# A nanobody against an OmpR/PhoB-type domain

The target was an OmpR/PhoB-type domain-containing protein from Alphaproteobacteria.

Target sequence: MLQRTAFFLLGVLLERPTRVYSREQLLDRVWGHDSYVEERTVDVHIRRLRKELNGNDSQNLIRTVRGGGYSLDENT

Starting nanobody, numbered sequentially along the chain: DVQLVESGGGLVQAGGSLGLSCAASGTISNILVTGWYRQAPGKQREMVATSSSKGGDYYADSAKGRFTISRDNAKNTVYLQMNSLKPEDTAVYYCNYLRRSSSGSLLLYWGQGTQVTVSS

Predicted structure:
């Protein structure tokens, strides 16, 4: 399920908050090494996760790092 | 401030069971997700199970069919029932809570951990 998979991504990001996880790393952890799922599928689930986590667009809780991937932003 | 206190760890024979609990030291609201993570010696912390009202429960492959996460919202307590334990499950188990503050910020709380040792 799209929503279930998005929360699995959150669980992975929570292992090491503020660490940048590449799309490839997230793909491997969530869909497995030999899946034919495209890396852009990670982006779809991140978008869903942002929707679920953001109640009123006050903060971006998942940071996109250009060229690097995604990270939680517990930010200051 | 909120403290998380894990309990229920200990020494158990392979094939045995343990129930872990994680109690929050106060009323907390707007919980987005809670979960259990574990760290074995020489390894990085890994997810074991998570629970959210919107996403449901999720289990790592190593835990599926053996472990069950559950919550008692009235007590602000999360549980991990672990059955059919294996020596590979030996680790320090940590609970966490991710909540949203009134200002919209994410607040992540970790417990101090409880040791689970599974002997052969």
């Amino acid at each position: 399920m799209l929503q279930r998979t998005a929360f699995f991504l959150l669980g992975v990001l929570l292992e090491r908050p503020t660490r940048v996880y590449s799309r490839e790393q997230l793909l491997d952890r969530v869909w497995g090494h030999d899946s034919y799922v495209e890396e852009r599928t990670v982006d779809v689930h991140i978008r869903r996760l942002r929707k679920e986590l953001n109640g009123n667009d006050s903060q971006n809780l998942i940071r996109t790092v250009r060229g690097g991937g995604y990270s939680l932003d517990e930010n200051t | 401030d909120v403290q998380l206190v894990e309990s229920g760890g200990g020494l158990v024979q392979a094939g045995g069971s343990l129930g872990l609990s994680c109690a929050a030291s106060g009323t907390i609201s707007n919980i987005l997700v809670t979960g259990w993570y574990r760290q074995a010696p020489g390894k990085q912390r890994e997810m074991v199970a998570t629970s959210s009202s919107k996403g449901g429960d999720y289990y790592a492959d190593s835990a599926k069919g053996r472990f069950t996460i559950s919550r008692d919202n009235a007590k602000n307590t999360v549980y991990l029932q672990m059955n059919s334990l294996k020596p590979e499950d030996t680790a320090v188990y940590y609970c966490n809570y991710l909540r949203r503050s009134s200002s919209g910020s994410l607040l992540l709380y970790w417990g101090q951990g409880t040791q689970v040792t599974v002997s052969s």

Every structure and binding outcome here was computed, and none was measured.

## CDR3 and binder position 52

Let's begin with S52P+L106N, which seemed not to matter for predicted binding. Both new residues kept their predecessors' partners: P52 lay against the target's F7, and N106 against its L61. Neighboring contacts shuffled, with the binder's Y58 trading the target's F8 for F7, but the starting nanobody remained the working design.

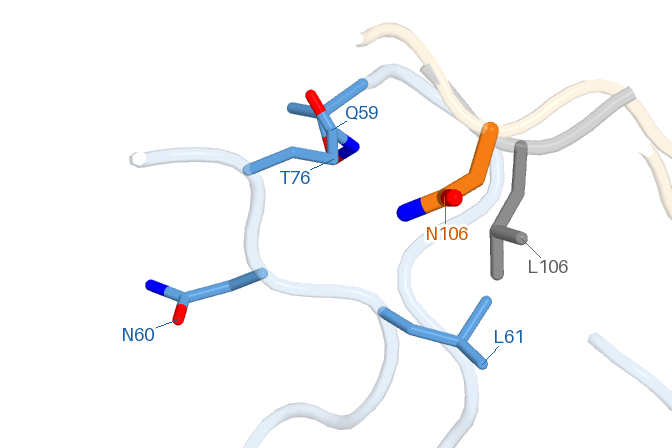
L106N beside the target's Q59, N60 and L61, with the old side chain gray, the new one orange and the target's residues blue. Here and below, any dashes link polar atoms that lie close in one sampled model; some don't hold up in repeat predictions, and the text doesn't count them.

We checked R100S+L108R in silico, and it looked like a large downgrade. The binder's R100 had hydrogen-bonded to the backbone of the target's L53, while L108 had rested on the target's L14 and P17. The variant could not be placed reliably. A charge on that greasy patch might have been costly, but so might shortening R100.

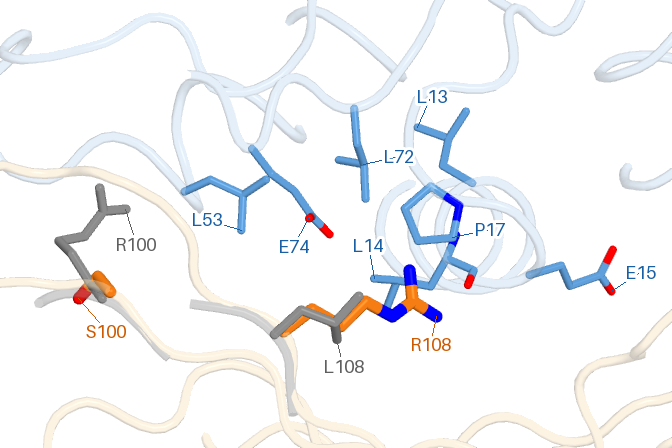
R100S+L108R laid onto the earlier pose, near the target's L14, P17 and L53.

With L106K, predicted binding stayed where it was. Lysine met the target's L61 as leucine had, presumably through its hydrocarbon stem. A new hydrogen bond from the binder's Q44 to the target's R19 brought no evident benefit.

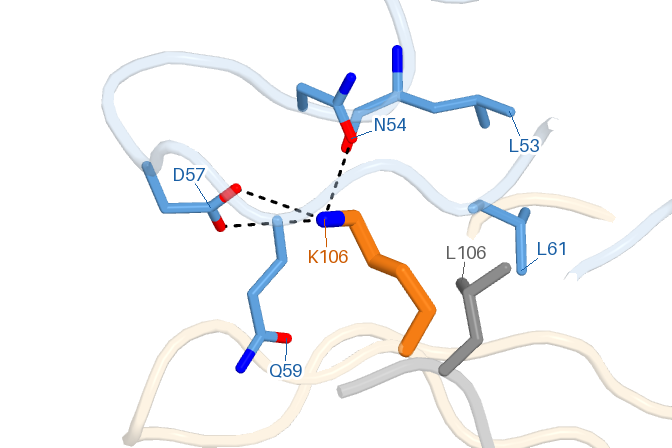
L106K near the target's Q59 and L61.

For S52P+L98F, the computed call was neutral. Proline again sat on the target's F7. At binder position 98, leucine had touched the target's L10, whereas phenylalanine reached L14 and L61, apparently exchanging one hydrophobic contact area for another.

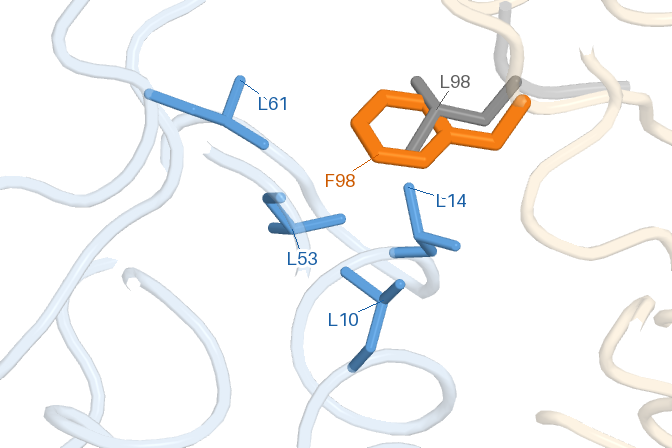
L98F among the target's L10, L14, L53 and L61.

S52P alone seemed to make no difference to modelled binding. Proline preserved serine's contact with the target's F7, although the binder's K54 slipped off that ring. The serine hydroxyl was evidently dispensable here.

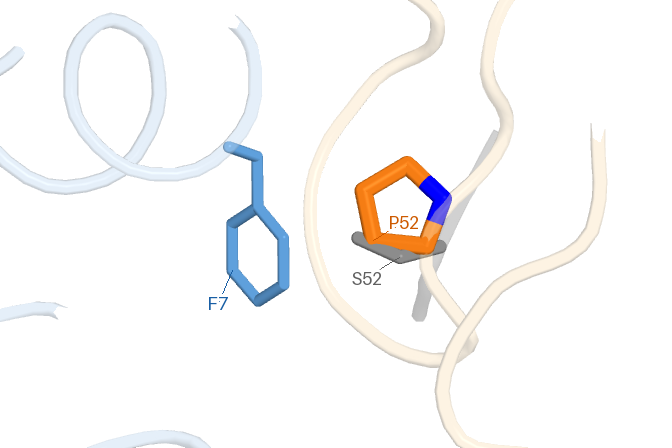
S52P next to the target's F7.

In silico, S103H looked like a wash. Serine had no lasting partner, and histidine only grazed the target's D57, so this part of CDR3 probably contributed little.

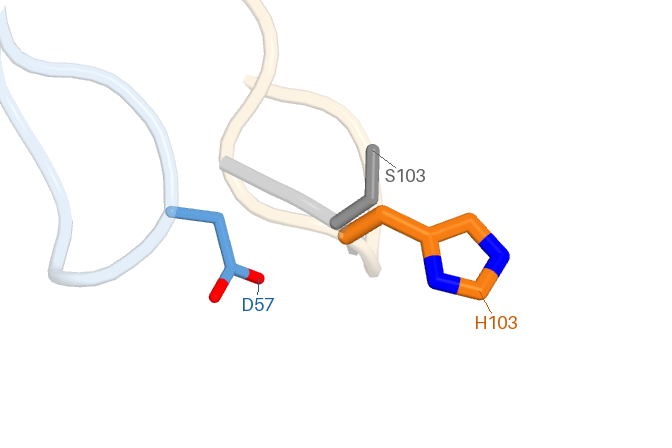
S103H near the target's D57, with the old binder laid onto the new pose.

When it came to R100K+S105T, expected binding again held steady. Lysine retained the hydrogen bond to the backbone of the target's L53 and also bonded to that of N54, suggesting that either long, basic side chain could serve. Threonine gave up serine's faint contact with the target's Q59. None of the replacements so far was kept.

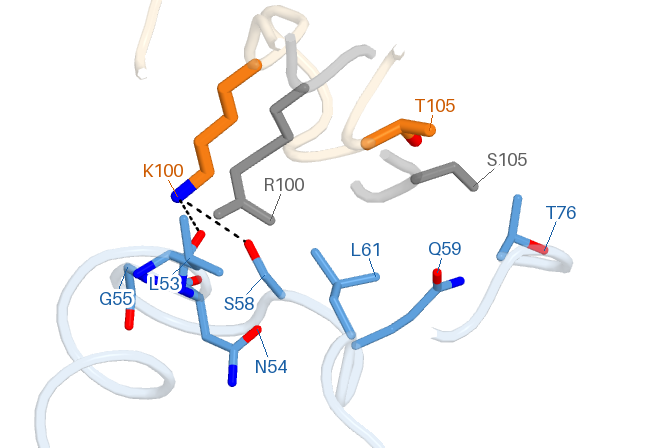
R100K+S105T near the target's L53, N54 and Q59.

## Toward the target's R4 and L61

We evaluated D57P+Y58N, and the prediction was strongly favorable. The binder's D57 had lacked a steady partner, and Y58 had simply leaned on the target's F8. Now the backbone of P57 hydrogen-bonded to the target's R4, while N58 bonded to R4's backbone and still touched F8.

Proline restricts backbone motion, and asparagine offers both a donor and an acceptor at short reach, so together they may have fitted CDR2 closely to this helix. The trial could not divide the credit. This became the working design.

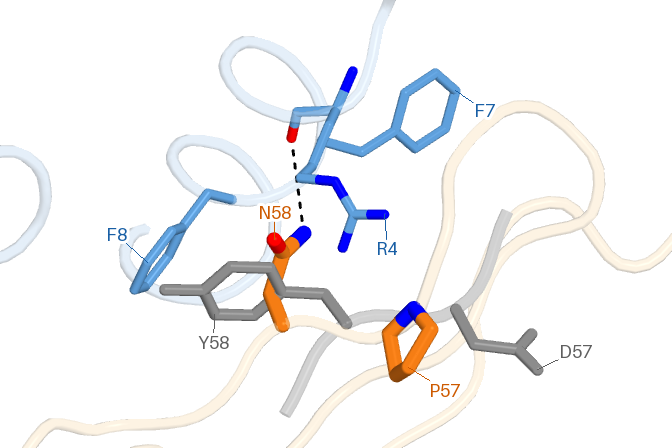
D57P+Y58N facing the target's R4, F7 and F8.

On that background, L106N seemed to help predicted binding, and it too was carried forward. Asparagine touched the target's L61 just as leucine had, so the local contact did not explain the gain. Farther away, the binder's K54 gained hydrogen bonds from its backbone to the target's Q3 and from its side chain to the backbone of E52. The binder's L98 also shifted from the target's L14 to L61.

Remember that this replacement had been neutral alongside S52P. Its value apparently depended on the rest of the binder.

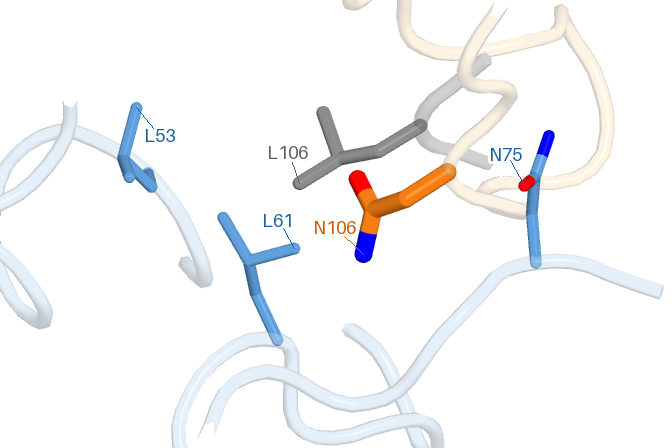
L106N near the target's L53, L61 and N75.

The computed result for N58D+N96S looked like a steep downgrade. In the working design, N58 hydrogen-bonded to both the backbone and the side chain of the target's R4. Aspartate formed a salt bridge with R4 and stayed on F8, but lost the backbone bond, plausibly because a carboxylate cannot donate one. S96, meanwhile, lost asparagine's light touch on the target's L14, so either replacement could have contributed.

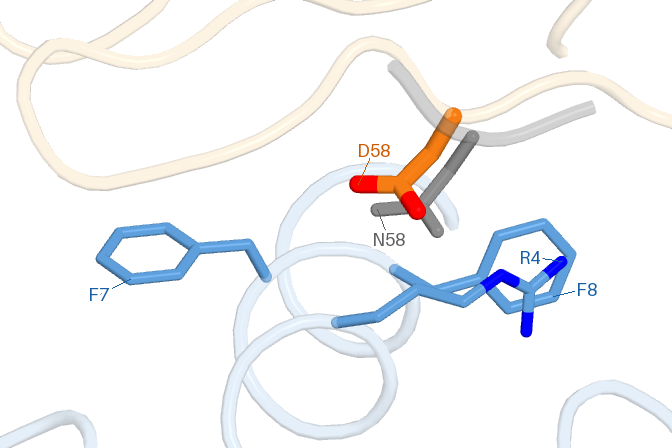
N58D beside the target's R4, F7 and F8.

With the reversion N58Y, predicted binding got much worse. Tyrosine spread over the target's R4, F7 and F8, but made none of asparagine's hydrogen bonds. The binder's P57 also lost its bond to R4, and K54 its bonds to the target's Q3 and the E52 backbone. This isolated position 58: asparagine mattered even with proline in place, probably because its small amide fitted where a ring could not bond.

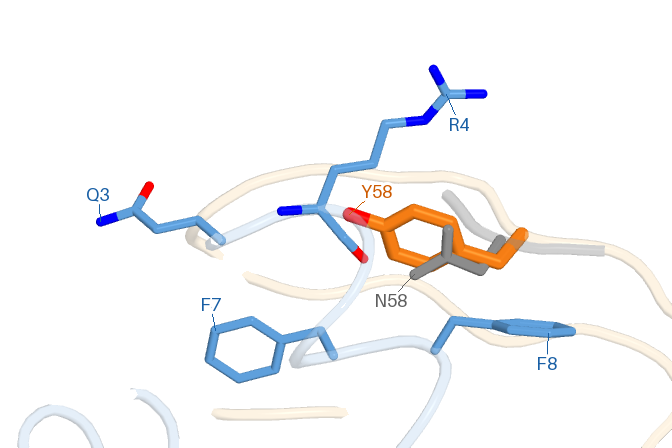
N58Y against the target's Q3, R4, F7 and F8.

## Around the target's F7, and along CDR3

The modelled verdict on T50V was strongly unfavorable. Threonine had only brushed the target's G11, and valine settled against F8. Yet the binder's K54 lost its hold on the target's Q3 and F7, and L98 left the target's L10. Valine is nearly threonine's shape, so the hydroxyl may have helped organize the binder, though the contacts did not establish that.

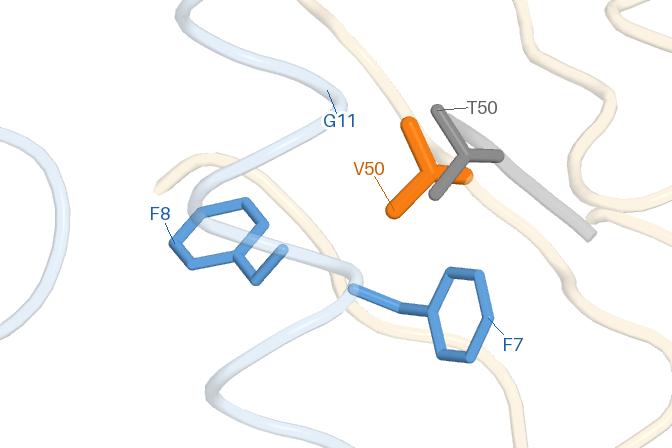
T50V near the target's F7, F8 and G11.

N106D+L107G seemed to hurt predicted binding badly, leaving no trustworthy arrangement of the complex. The binder's N106 had rested on the target's L61, while L107 had no steady partner. A negative charge near the target's E74 might have been unwelcome, or glycine might have loosened CDR3; we could not separate these possibilities.

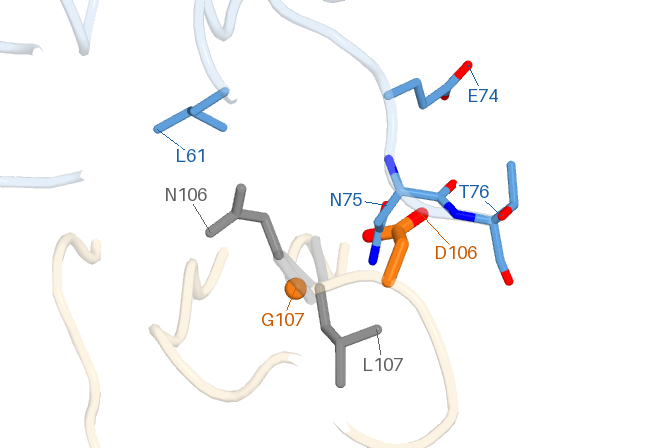
N106D+L107G laid onto the earlier pose, near the target's L61, E74 and N75.

Checked in silico, K54Y looked like a downgrade. Lysine had lain along the target's F7, bonded through its backbone to Q3, and engaged E52 with a salt bridge and a hydrogen bond. Tyrosine merely rested on Q3 and F7. The likely lesson was that this site needed the charged tip as well as the greasy stem.

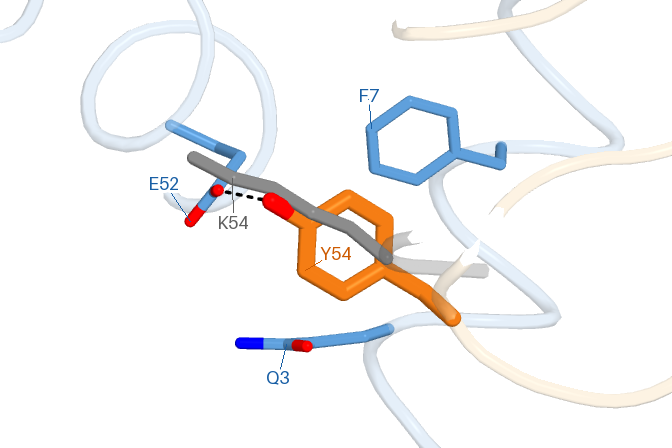
K54Y beside the target's Q3, F7 and E52.

Next door, with G55W, expected binding got worse. Glycine had just skimmed the target's Q3, R4 and F7, whereas tryptophan covered Q3, F7, E52 and L53. But the binder's K54 lost its contacts with Q3, F7 and the E52 backbone. The large ring seemed to compete for lysine's place.

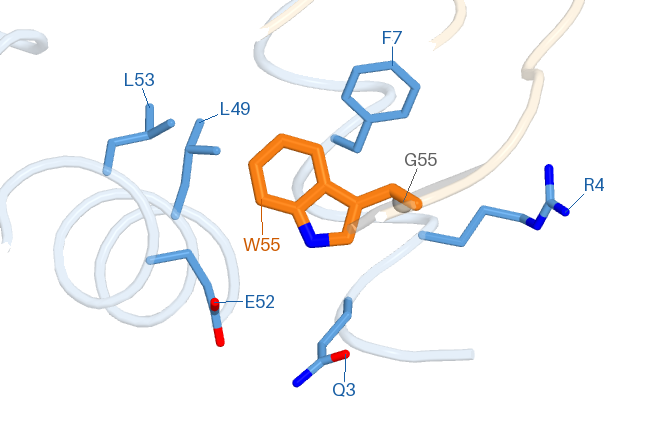
G55W among the target's Q3, F7, E52 and L53.

For L32W+K54Q, the computed call was strongly unfavorable. Tryptophan extended leucine's contact with the target's L53 to F7 and E52. Glutamine kept only F7, giving up lysine's salt bridge and hydrogen bonds. That agreed with a need for charge at binder position 54, although crowding by W32 could also have contributed.

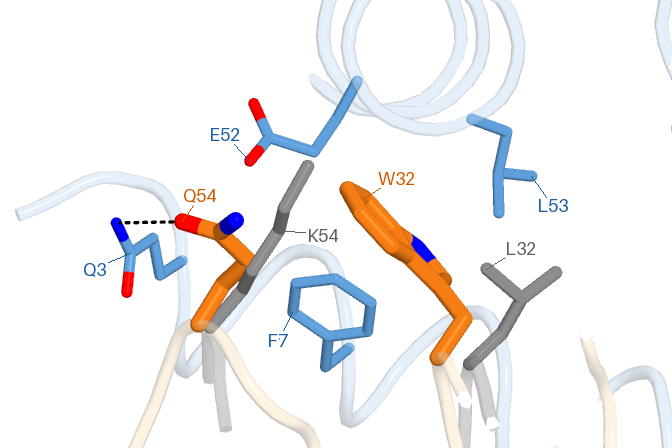
L32W+K54Q around the target's Q3, F7, E52 and L53.

N58H+G104F seemed to do heavy damage to predicted binding. Histidine kept the bond to the backbone of the target's R4 and the contact with F8, but lost the bond to R4's side chain. Once more, the binder's K54 let go of Q3, F7 and the E52 backbone. F104 found no steady partner where glycine had grazed the target's Q59. The backbone bond from position 58 was thus no guarantee, though F104 might have shared the blame.

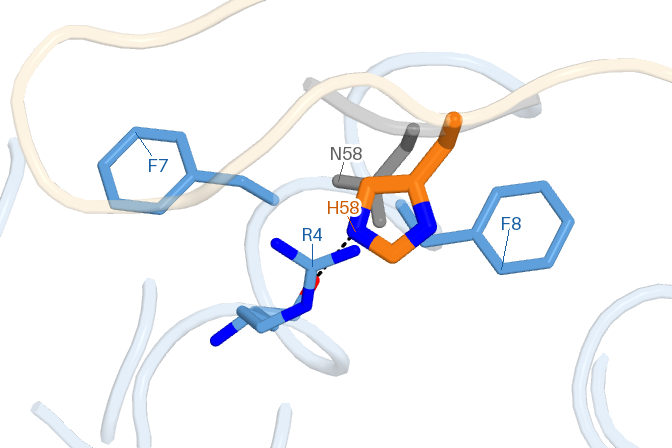
N58H facing the target's R4, F7 and F8.

In the models, R100K+L107T looked like a wash and was not adopted. Lysine again reproduced arginine's bond to the backbone of the target's L53, and neither residue at binder position 107 engaged the target consistently.

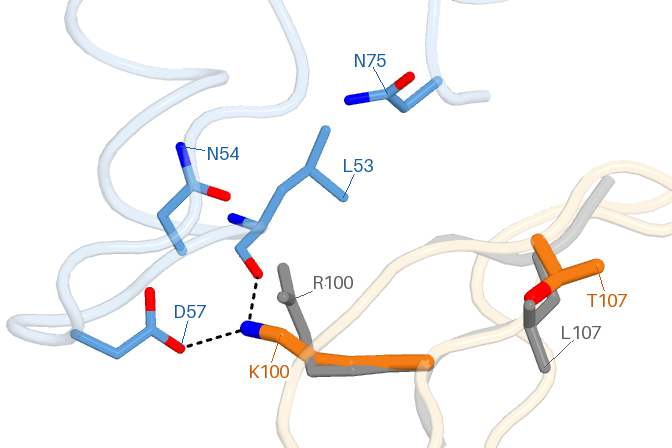
R100K+L107T near the target's L53, N54 and N75.

With S52Y, predicted binding got worse. Tyrosine touched the target's F7 as serine had, but the binder's K54 lost F7 along with its bonds to Q3 and the E52 backbone. Since compact proline had been tolerated earlier, bulk was the likelier problem.

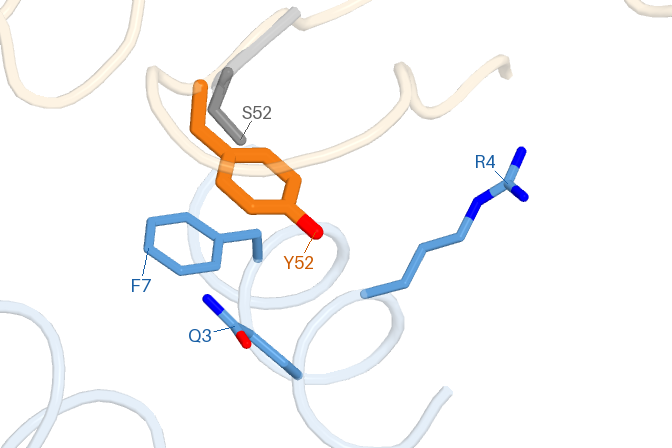
S52Y near the target's Q3, R4 and F7.

## The whole interface

The best design overall carried D57P+Y58N+L106N. It was predicted to bind far better than the starting nanobody, with moderate confidence in the modelled interface.

Final sequence: DVQLVESGGGLVQAGGSLGLSCAASGTISNILVTGWYRQAPGKQREMVATSSSKGGPNYADSAKGRFTISRDNAKNTVYLQMNSLKPEDTAVYYCNYLRRSSSGSNLLYWGQGTQVTVSS

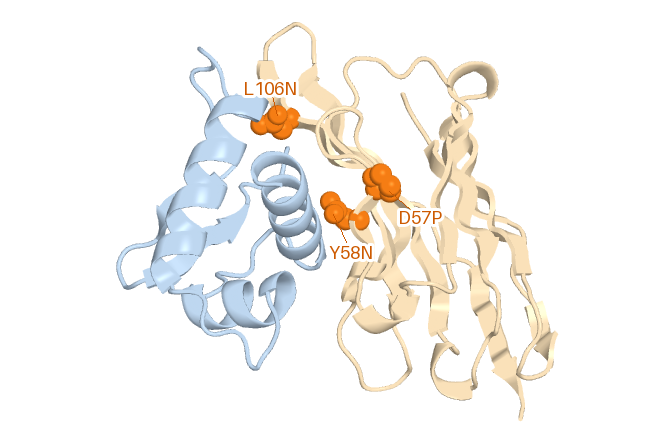
The whole final complex, with the target pale blue, the binder pale orange and the side chains that differ from the start as orange spheres.

So what did this target want? The predictions favored precise polar contacts from CDR2: asparagine at binder position 58, next to P57, to engage the target's R4, and lysine at 54 to lie along F7 and reach E52. They favored compact residues at 52 and 55, and threonine at 50.

In CDR3, arginine or lysine served at 100, bonding to the backbone of the target's L53, and asparagine helped at 106 once CDR2 had changed. The binder's L32, V33, L98 and L108 covered the target's hydrophobic L53, L10, L61, L14 and P17. Framework residues Y37, R45 and M47 held the stretch around the target's G11 and E15, though they were never varied.

Above all, the predictions argued against adding large rings around the target's F7 and F8. Such rings found surface to touch, but repeatedly at the expense of the CDR2 hydrogen bonds that accompanied the best computed binding.